Side-chain recognition in a nanobody against diphosphoinositol polyphosphate phosphohydrolase 3-alpha

A lone arginine stands out from a largely hydrophobic site on the target, diphosphoinositol polyphosphate phosphohydrolase 3-alpha from Magnetospirillum. The binder is a nanobody, and both chains are numbered sequentially, without an antibody numbering scheme. All structures and binding effects here are computed, and none has been tested by experiment.

Target sequence: MPSPKTRLQFAAFPYRVVDGQPMVALVTSRETRRWILPKGQPEKRLKPHQVAEVEAYEEAGLIGRIVERPLCAFPSLKRLRSGREVPTEVVVFLLEVQHELDNWPERRQRQRRWMSPGEAAAVTGEAGLVPVLLEFEALWV

Starting nanobody: QLQLVESGGGLVQAGGSMRLSCAASRNLLLYTEGWHRQAPGKQRELVAKIGAGLMDAADSVKGRFTISRDNTKNTVYLQMNSLKVEDTAVYYCAADLPWMVEKYWGQGTQVTVSS

The predicted pose of the binder on its target:
């Protein structure tokens, strides 16, 4: 488990298979417009994977089968309102996308883009996500 | 294809310690790994598992066995302390991916705990 001092975030890794090849969905962050996974903070009434599932719907308009066992975790930073950045750990849950909505809660605040894992690795603003994307791609060969 | 090779087993006296290693042929970043054991005449049982920074151990070994992973060496370890005769078994390393049904297995390593 992460240390008590490290803030947790729960992210969905949304994927689908197109012509035998995996595609992953990223969304833009609200402030810096960086390509990231849909993610959120812990919620008292939700398990970690359920947070990831809700954020995939709210931020990306994606619905599917969320896997309760985490796929991976990577270190990141969260910018506080004060402007100070604190270390976080992003725990990632695999989401097999079954439905892609045309309207969803944050459609006007975020872009959604499907990419190959390699394309996603080249554009993501999350350095810790790069090795995850590359390994995910390699395992589908 | 993932290949797993266990090492570190052998004979140890009760109360002793031993560390098993499981070397993988590739990066384990997205895998869940586990150690299982099978005593003579018994079914194979999960001993400990590790994935995504989360570790868990079976109740029978909790507090005595610790699983860990060194991603730079593609190796998973099982540290076994306070060994008991009932820990005698063949220990198997296993790994799986969340989108696959089948697990990858090593060949096993014998651990024998003598009184």
């Amino acid at each position: 488990m992460p240390s008590p001092k490290t803030r947790l975030q729960f992210a969905a890794f949304p994927y689908r298979v197109v012509d035998g090849q995996p595609m992953v969905a990223l969304v833009t962050s609200r402030e810096t417009r960086r390509w990231i996974l849909p993610k959120g903070q812990p919620e008292k009434r939700l398990k970690p994977h359920q947070v990831a599932e809700v954020e995939a719907y709210e931020e990306a308009g994606l619905i599917g089968r969320i896997v309760e066992r985490p796929l991976c975790a990577f270190p990141s930073l969260k910018r506080l309102r004060s402007g100070r950045e604190v270390p976080t750990e992003v725990v990632v849950f695999l989401l097999e996308v079954q439905h892609e909505l045309d309207n969803w809660p944050e459609r006007r605040q975020r872009q959604r883009r499907w990419m190959s894992p390699g394309e996603a690795a080249a554009v993501t603003g999350e350095a810790g996500l790069v090795p995850v994307l590359l390994e995910f791609e390699a395992l589908w060969v | 294809q993932l290949q797993l090779v266990e090492s570190g087993g052998g004979l140890v006296q009760a109360g002793g310690s031993m560390r098993l290693s499981c070397a993988a042929s590739r990066n384990l970043l997205l895998y869940t790994e586990g150690w299982h054991r099978q005593a003579p005449g018994k079914q194979r049982e999960l001993v400990a598992k590790i994935g995504a920074g989360l570790m868990d151990a079976a109740d029978s070994v909790k507090g005595r066995f610790t699983i860990s992973r060194d991603n730079t060496k593609n190796t998973v370890y099982l540290q076994m302390n306070s060994l008991k005769v009932e820990d005698t078994a063949v220990y198997y390393c296993a790994a799986d991916l969340p989108w696959m049904v089948e697990k990858y297995w090593g060949q096993g390593t014998q651990v024998t705990v003598s009184s």

The arginine, Arg69, shares a target loop with Pro70. The site also includes strand residues Leu71, Cys72 and Leu94, and a helical face bearing Pro131, Val132, Glu135, Phe136 and Leu139. Among the nanobody's binding loops, CDR1 lies along the helix, CDR2 meets Pro70 and Cys72, and CDR3 spans strands and helix. Each variant is compared with the parent, the best design up to that point.

1. Leu29Asp+Thr32Ile is predicted to bind worse than the starting design. In the parent's CDR1, Leu29 rests against target Pro131, Val132 and Glu135, while Thr32 only grazes Arg69. The variant cannot be placed reliably. A carboxylate beside Glu135 is a plausible liability, but the two substitutions are not tested separately.

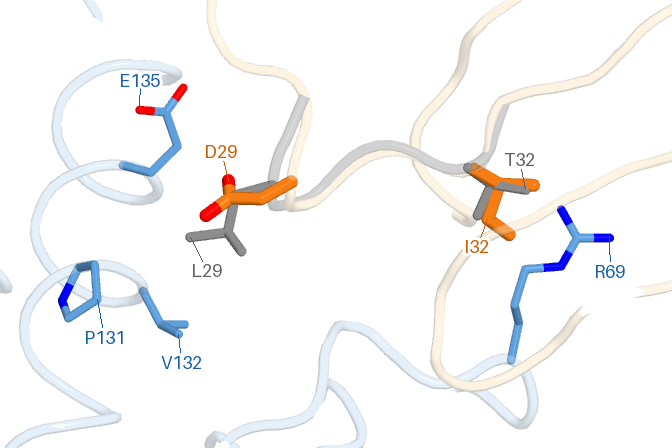
Leu29Asp+Thr32Ile overlaid on the parent's pose, with old side chains gray, new ones orange, and target Arg69, Pro131, Val132 and Glu135 blue. Here and below, any dashes link polar atoms that lie close in one sampled model; only those that persist from model to model count as bonds in the text.

2. Met55Thr is predicted to strengthen binding and is carried forward. Neither side chain at this CDR2 position keeps a steady contact with the target. Binder Pro98 gains packing against target Arg69, but how the smaller, polar threonine might bring this about is unclear.

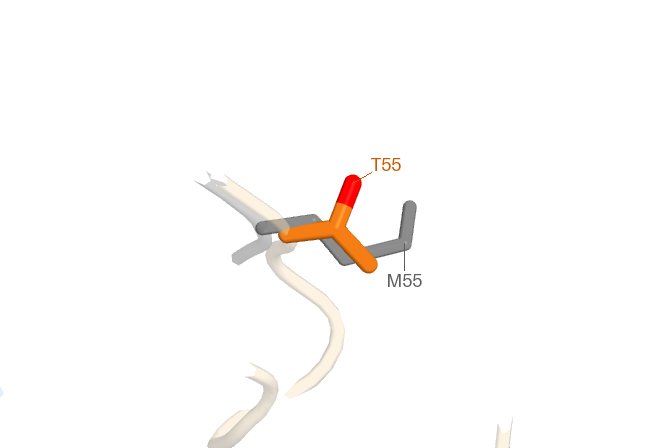
Met55Thr, with no target residue near enough to draw.

3. With Leu30His, predicted binding is much weaker. The parent's CDR1 leucine sits between strand and helix, touching target Leu71, Cys72, Glu135, Phe136 and Leu139. Histidine yields no dependable pose, probably because its polar ring suits this mostly nonpolar recess poorly.

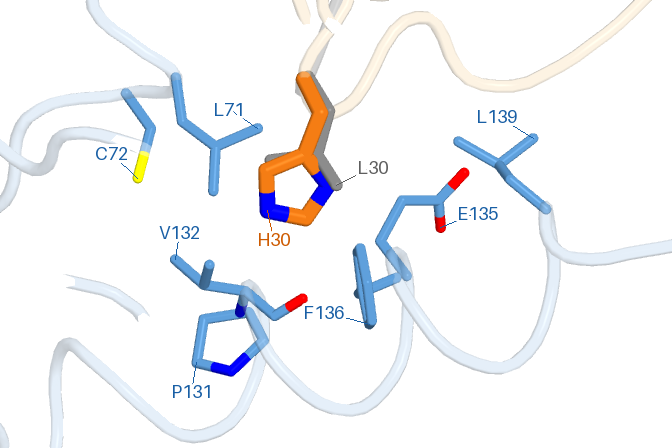
Leu30His overlaid on the parent's pose, among target residues including Leu71, Cys72, Phe136 and Leu139.

4. Leu97His is predicted to bind far worse. In the parent, this CDR3 leucine meets target Leu139, whereas the variant has no well-defined placement. Trading a contact between aliphatic side chains for one that may bury polar nitrogens is the likely cost.

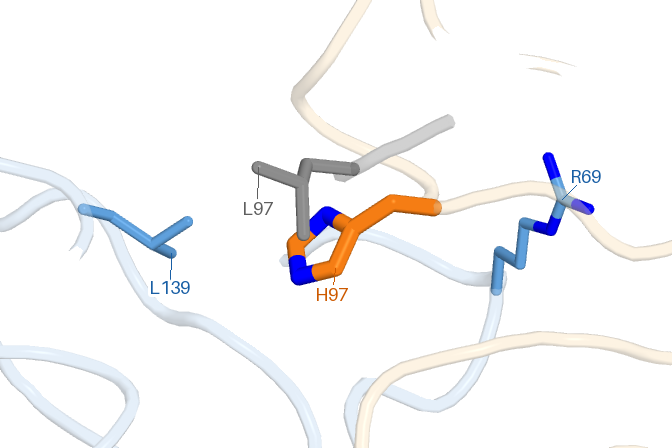
Leu97His with target Arg69 and Leu139.

5. Leu30Tyr greatly weakens predicted binding. Leucine's seat between target Leu71 and Phe136 gives way to an uncertain pose. Taken with the histidine result, this suggests that the recess prefers an aliphatic side chain to a rigid ring bearing polar atoms.

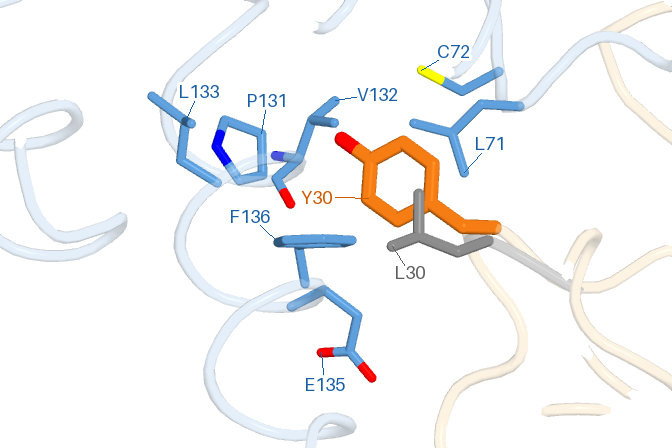
Leu30Tyr overlaid on the parent's pose, near target Leu71, Cys72, Glu135 and Phe136.

6. Val101Pro is predicted to bind better, and this variant becomes the parent. Neither residue at this CDR3 position engages the target steadily. Proline restricts the backbone and may help hold the loop in shape, though the contacts themselves offer no explanation.

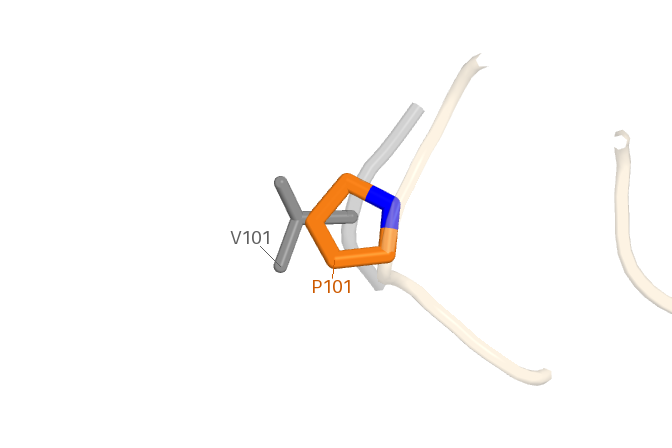
Val101Pro, with no target residue within drawing range.

7. Leu29Met+Leu97Ile is predicted to weaken binding. The parent's Leu29 touches target Pro131 and Glu135, while methionine touches Pro131 and Val132. Binder Ile97 retains leucine's contact with target Leu139. Elsewhere, binder Asp96 loses a backbone hydrogen bond to target Arg69, and binder Pro98 and Trp99 part from Arg69 and Leu71, respectively. CDR3 seems to shift, and either substitution could be responsible.

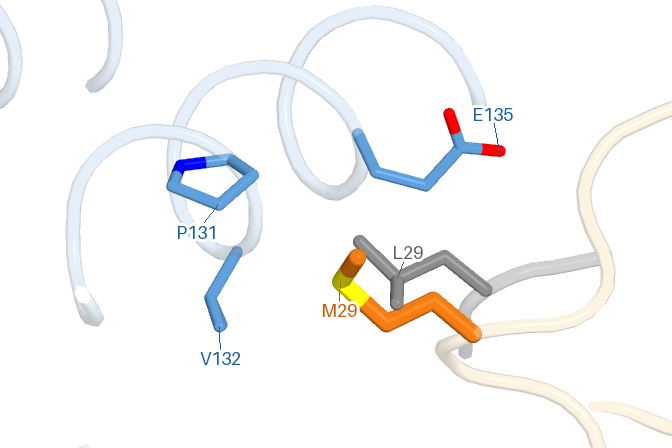
Leu29Met with target Pro131, Val132 and Glu135.

8. The Asn27Ala variant is predicted to bind much worse. Asparagine in CDR1 lies against target Glu135, and with alanine the complex cannot be modeled confidently. The amide may provide a polar neighbor for the glutamate or support the loop's conformation, roles that a methyl group would fill poorly.

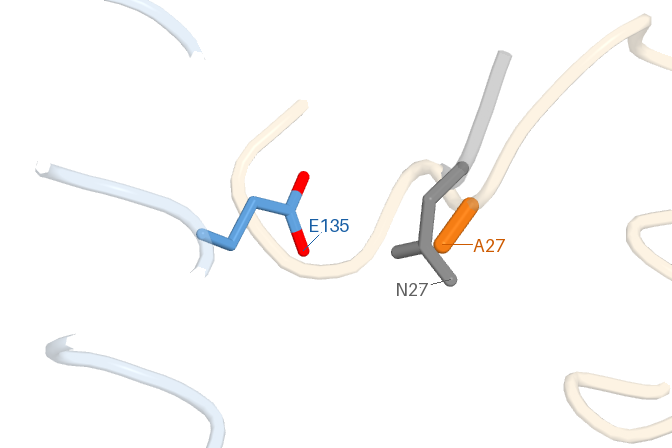
Asn27Ala beside target Glu135.

9. Pro98Tyr brings a large loss in predicted binding. The CDR3 proline fits against target Arg69 and Leu71, while the tyrosine variant finds no reliable arrangement. Added bulk and lost backbone restraint are both possible causes.

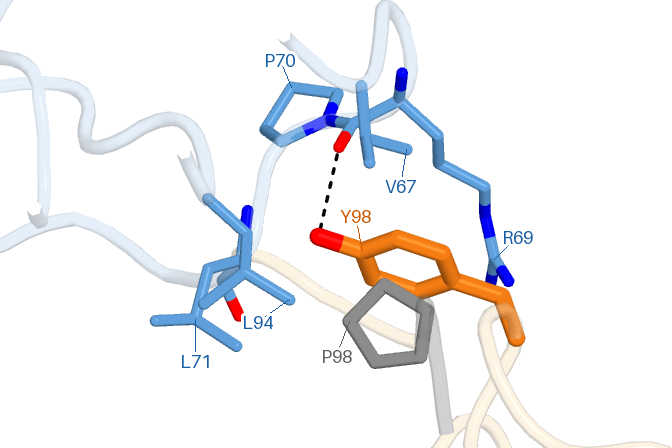
Pro98Tyr with target Val67, Arg69, Pro70, Leu71 and Leu94.

10. Ala52Lys is predicted to weaken binding sharply. The small CDR2 alanine nestles against target Pro70 and Cys72, and lysine leaves the pose unresolved. A long, charged side chain probably lacks both room and solvation here.

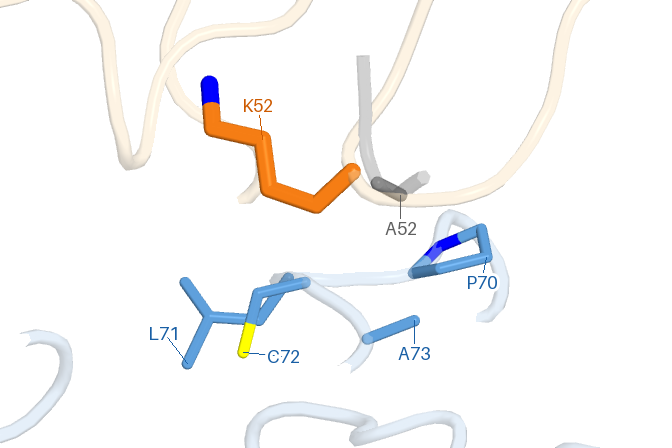
Ala52Lys with target Pro70, Leu71, Cys72 and Ala73.

11. Asp96Ala is predicted to bind worse. The CDR3 aspartate forms a salt bridge and a backbone hydrogen bond with target Arg69, whereas alanine makes no lasting contact. Binder Lys49 now lies against Arg69, bringing like charges together, and binder Pro98 and Trp99 lose their respective contacts with Arg69 and Leu71. The arginine appears to favor an acidic partner.

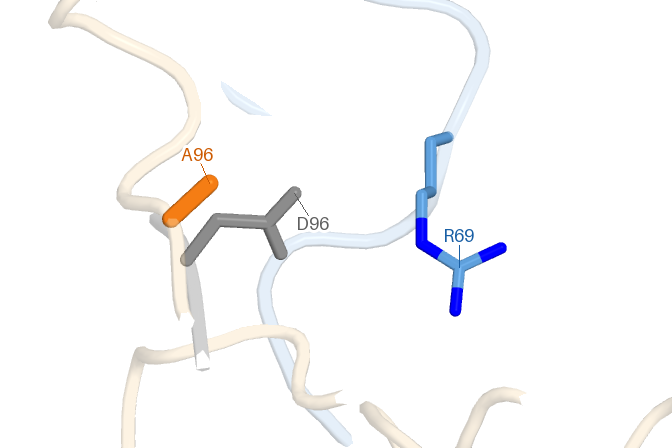
Asp96Ala beside target Arg69.

12. For Leu29Val+Gly53Leu, predicted binding is far weaker. In the parent, Leu29 reaches target Pro131 and Glu135, and Gly53 in CDR2 has no steady partner. The variant's position is uncertain. Valine may be too short, or leucine may distort a loop that relies on glycine, and the pair does not distinguish these explanations.

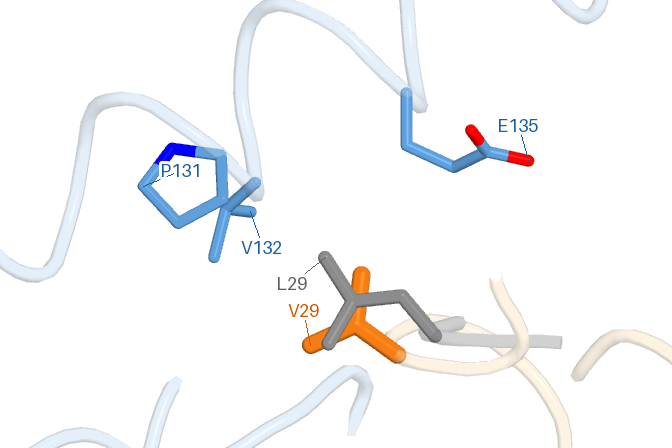
Leu29Val with target Pro131, Val132 and Glu135.

13. Asp96Tyr is predicted to bind far worse. It removes the charge that pairs with target Arg69, and no trustworthy pose emerges. Alanine also lacks that charge but costs less, so tyrosine's bulk probably adds a further penalty.

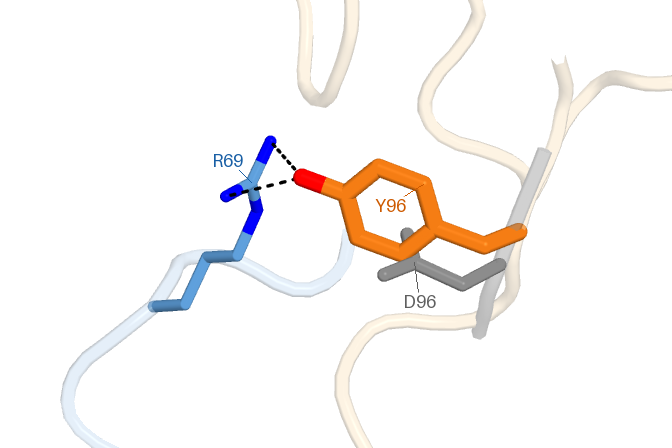
Asp96Tyr beside target Arg69.

14. Arg26Leu+Tyr31Phe weakens predicted binding. Both original CDR1 residues touch target Leu139, a contact that Phe31 keeps and Leu26 does not. Binder Leu29 and Leu30 gain backbone hydrogen bonds to target Glu135, but Leu30 loses contact with Leu139, as does binder Trp99 with target Leu71. The lost packing may outweigh the new bonds, although neither substitution can be singled out.

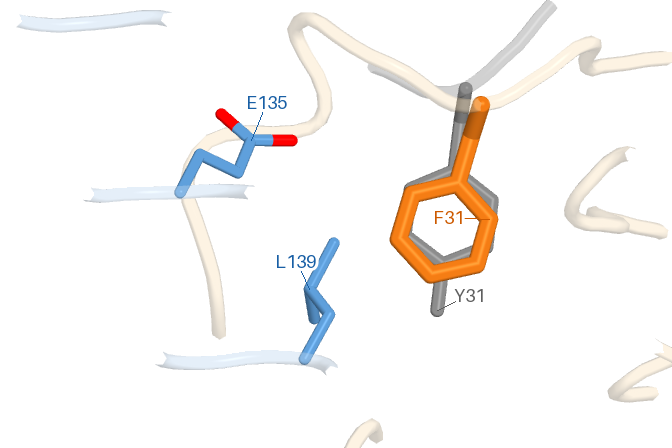
Tyr31Phe with target Glu135 and Leu139.

15. Met100Leu+Lys103Val is predicted to strengthen binding, and both substitutions are kept. Neither CDR3 position contacts the target consistently, before or after. Binder Asp96 even loses its backbone hydrogen bond to target Arg69, and binder Pro98 its packing against Leu71, so the contacts do not account for the gain.

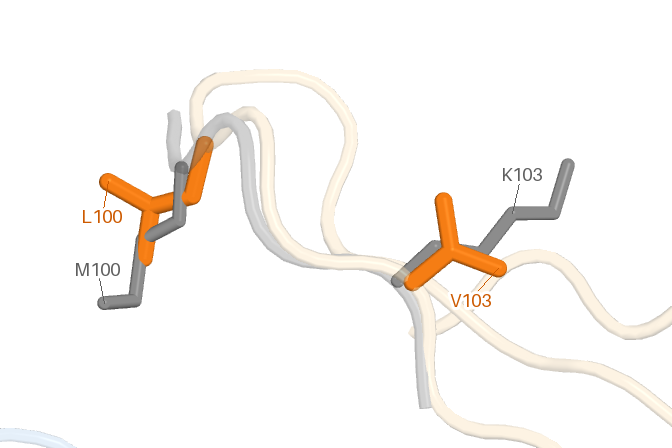
Met100Leu+Lys103Val, with no target residue close enough to show.

16. Glu33Val is predicted to bind better and is retained. Neither residue at this CDR1 position has a stable target contact, but binder Pro98 now also meets target Pro70. Replacing a charge with a small hydrophobic group may act indirectly, by changing how the neighboring loops settle.

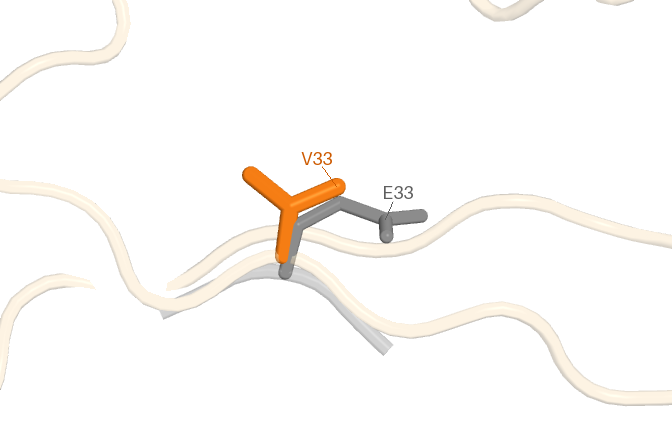
Glu33Val, with no target residue near enough to appear.

The best design overall carries Glu33Val+Met55Thr+Met100Leu+Val101Pro+Lys103Val. It is predicted to bind far better than the start, and its interface is modeled with confidence.

Final nanobody: QLQLVESGGGLVQAGGSMRLSCAASRNLLLYTVGWHRQAPGKQRELVAKIGAGLTDAADSVKGRFTISRDNTKNTVYLQMNSLKVEDTAVYYCAADLPWLPEVYWGQGTQVTVSS

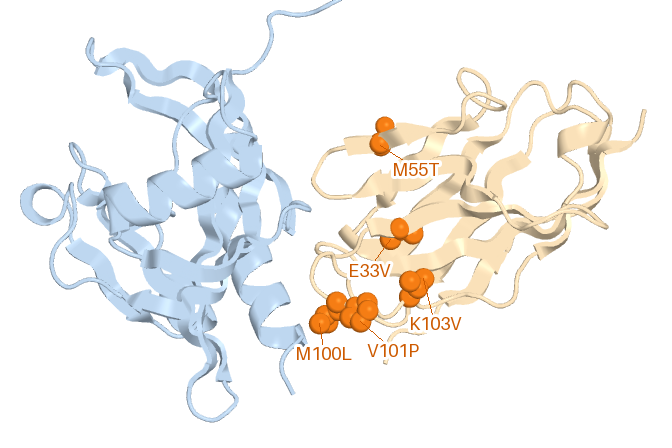
The final complex, with the target pale blue, the nanobody pale orange, and side chains that differ from the start as orange spheres.

Against this target, the predictions favor close hydrophobic packing with suitable polar partners alongside. In the binder, Leu30 sits against target Leu71 and Phe136, and Leu29 covers Pro131 and Val132. Binder Tyr31, Leu97 and Trp99 gather around target Leu139, with the tryptophan, which is never varied, also reaching the strands. Compact residues suit the surface around target Pro70, namely alanine at binder position 52 and proline at 98. Target Glu135 is met by binder Asn27, and Arg69 by a salt bridge from binder Asp96 and a hydrogen bond from Thr32.

The predictions disfavor polar rings at binder positions 30 and 97, bulky replacements at 52 and 98, truncation at 27, and loss of the acid at 96. They favor keeping the contact residues and adjusting loop positions with no steady target contact, where every predicted gain in this series arises.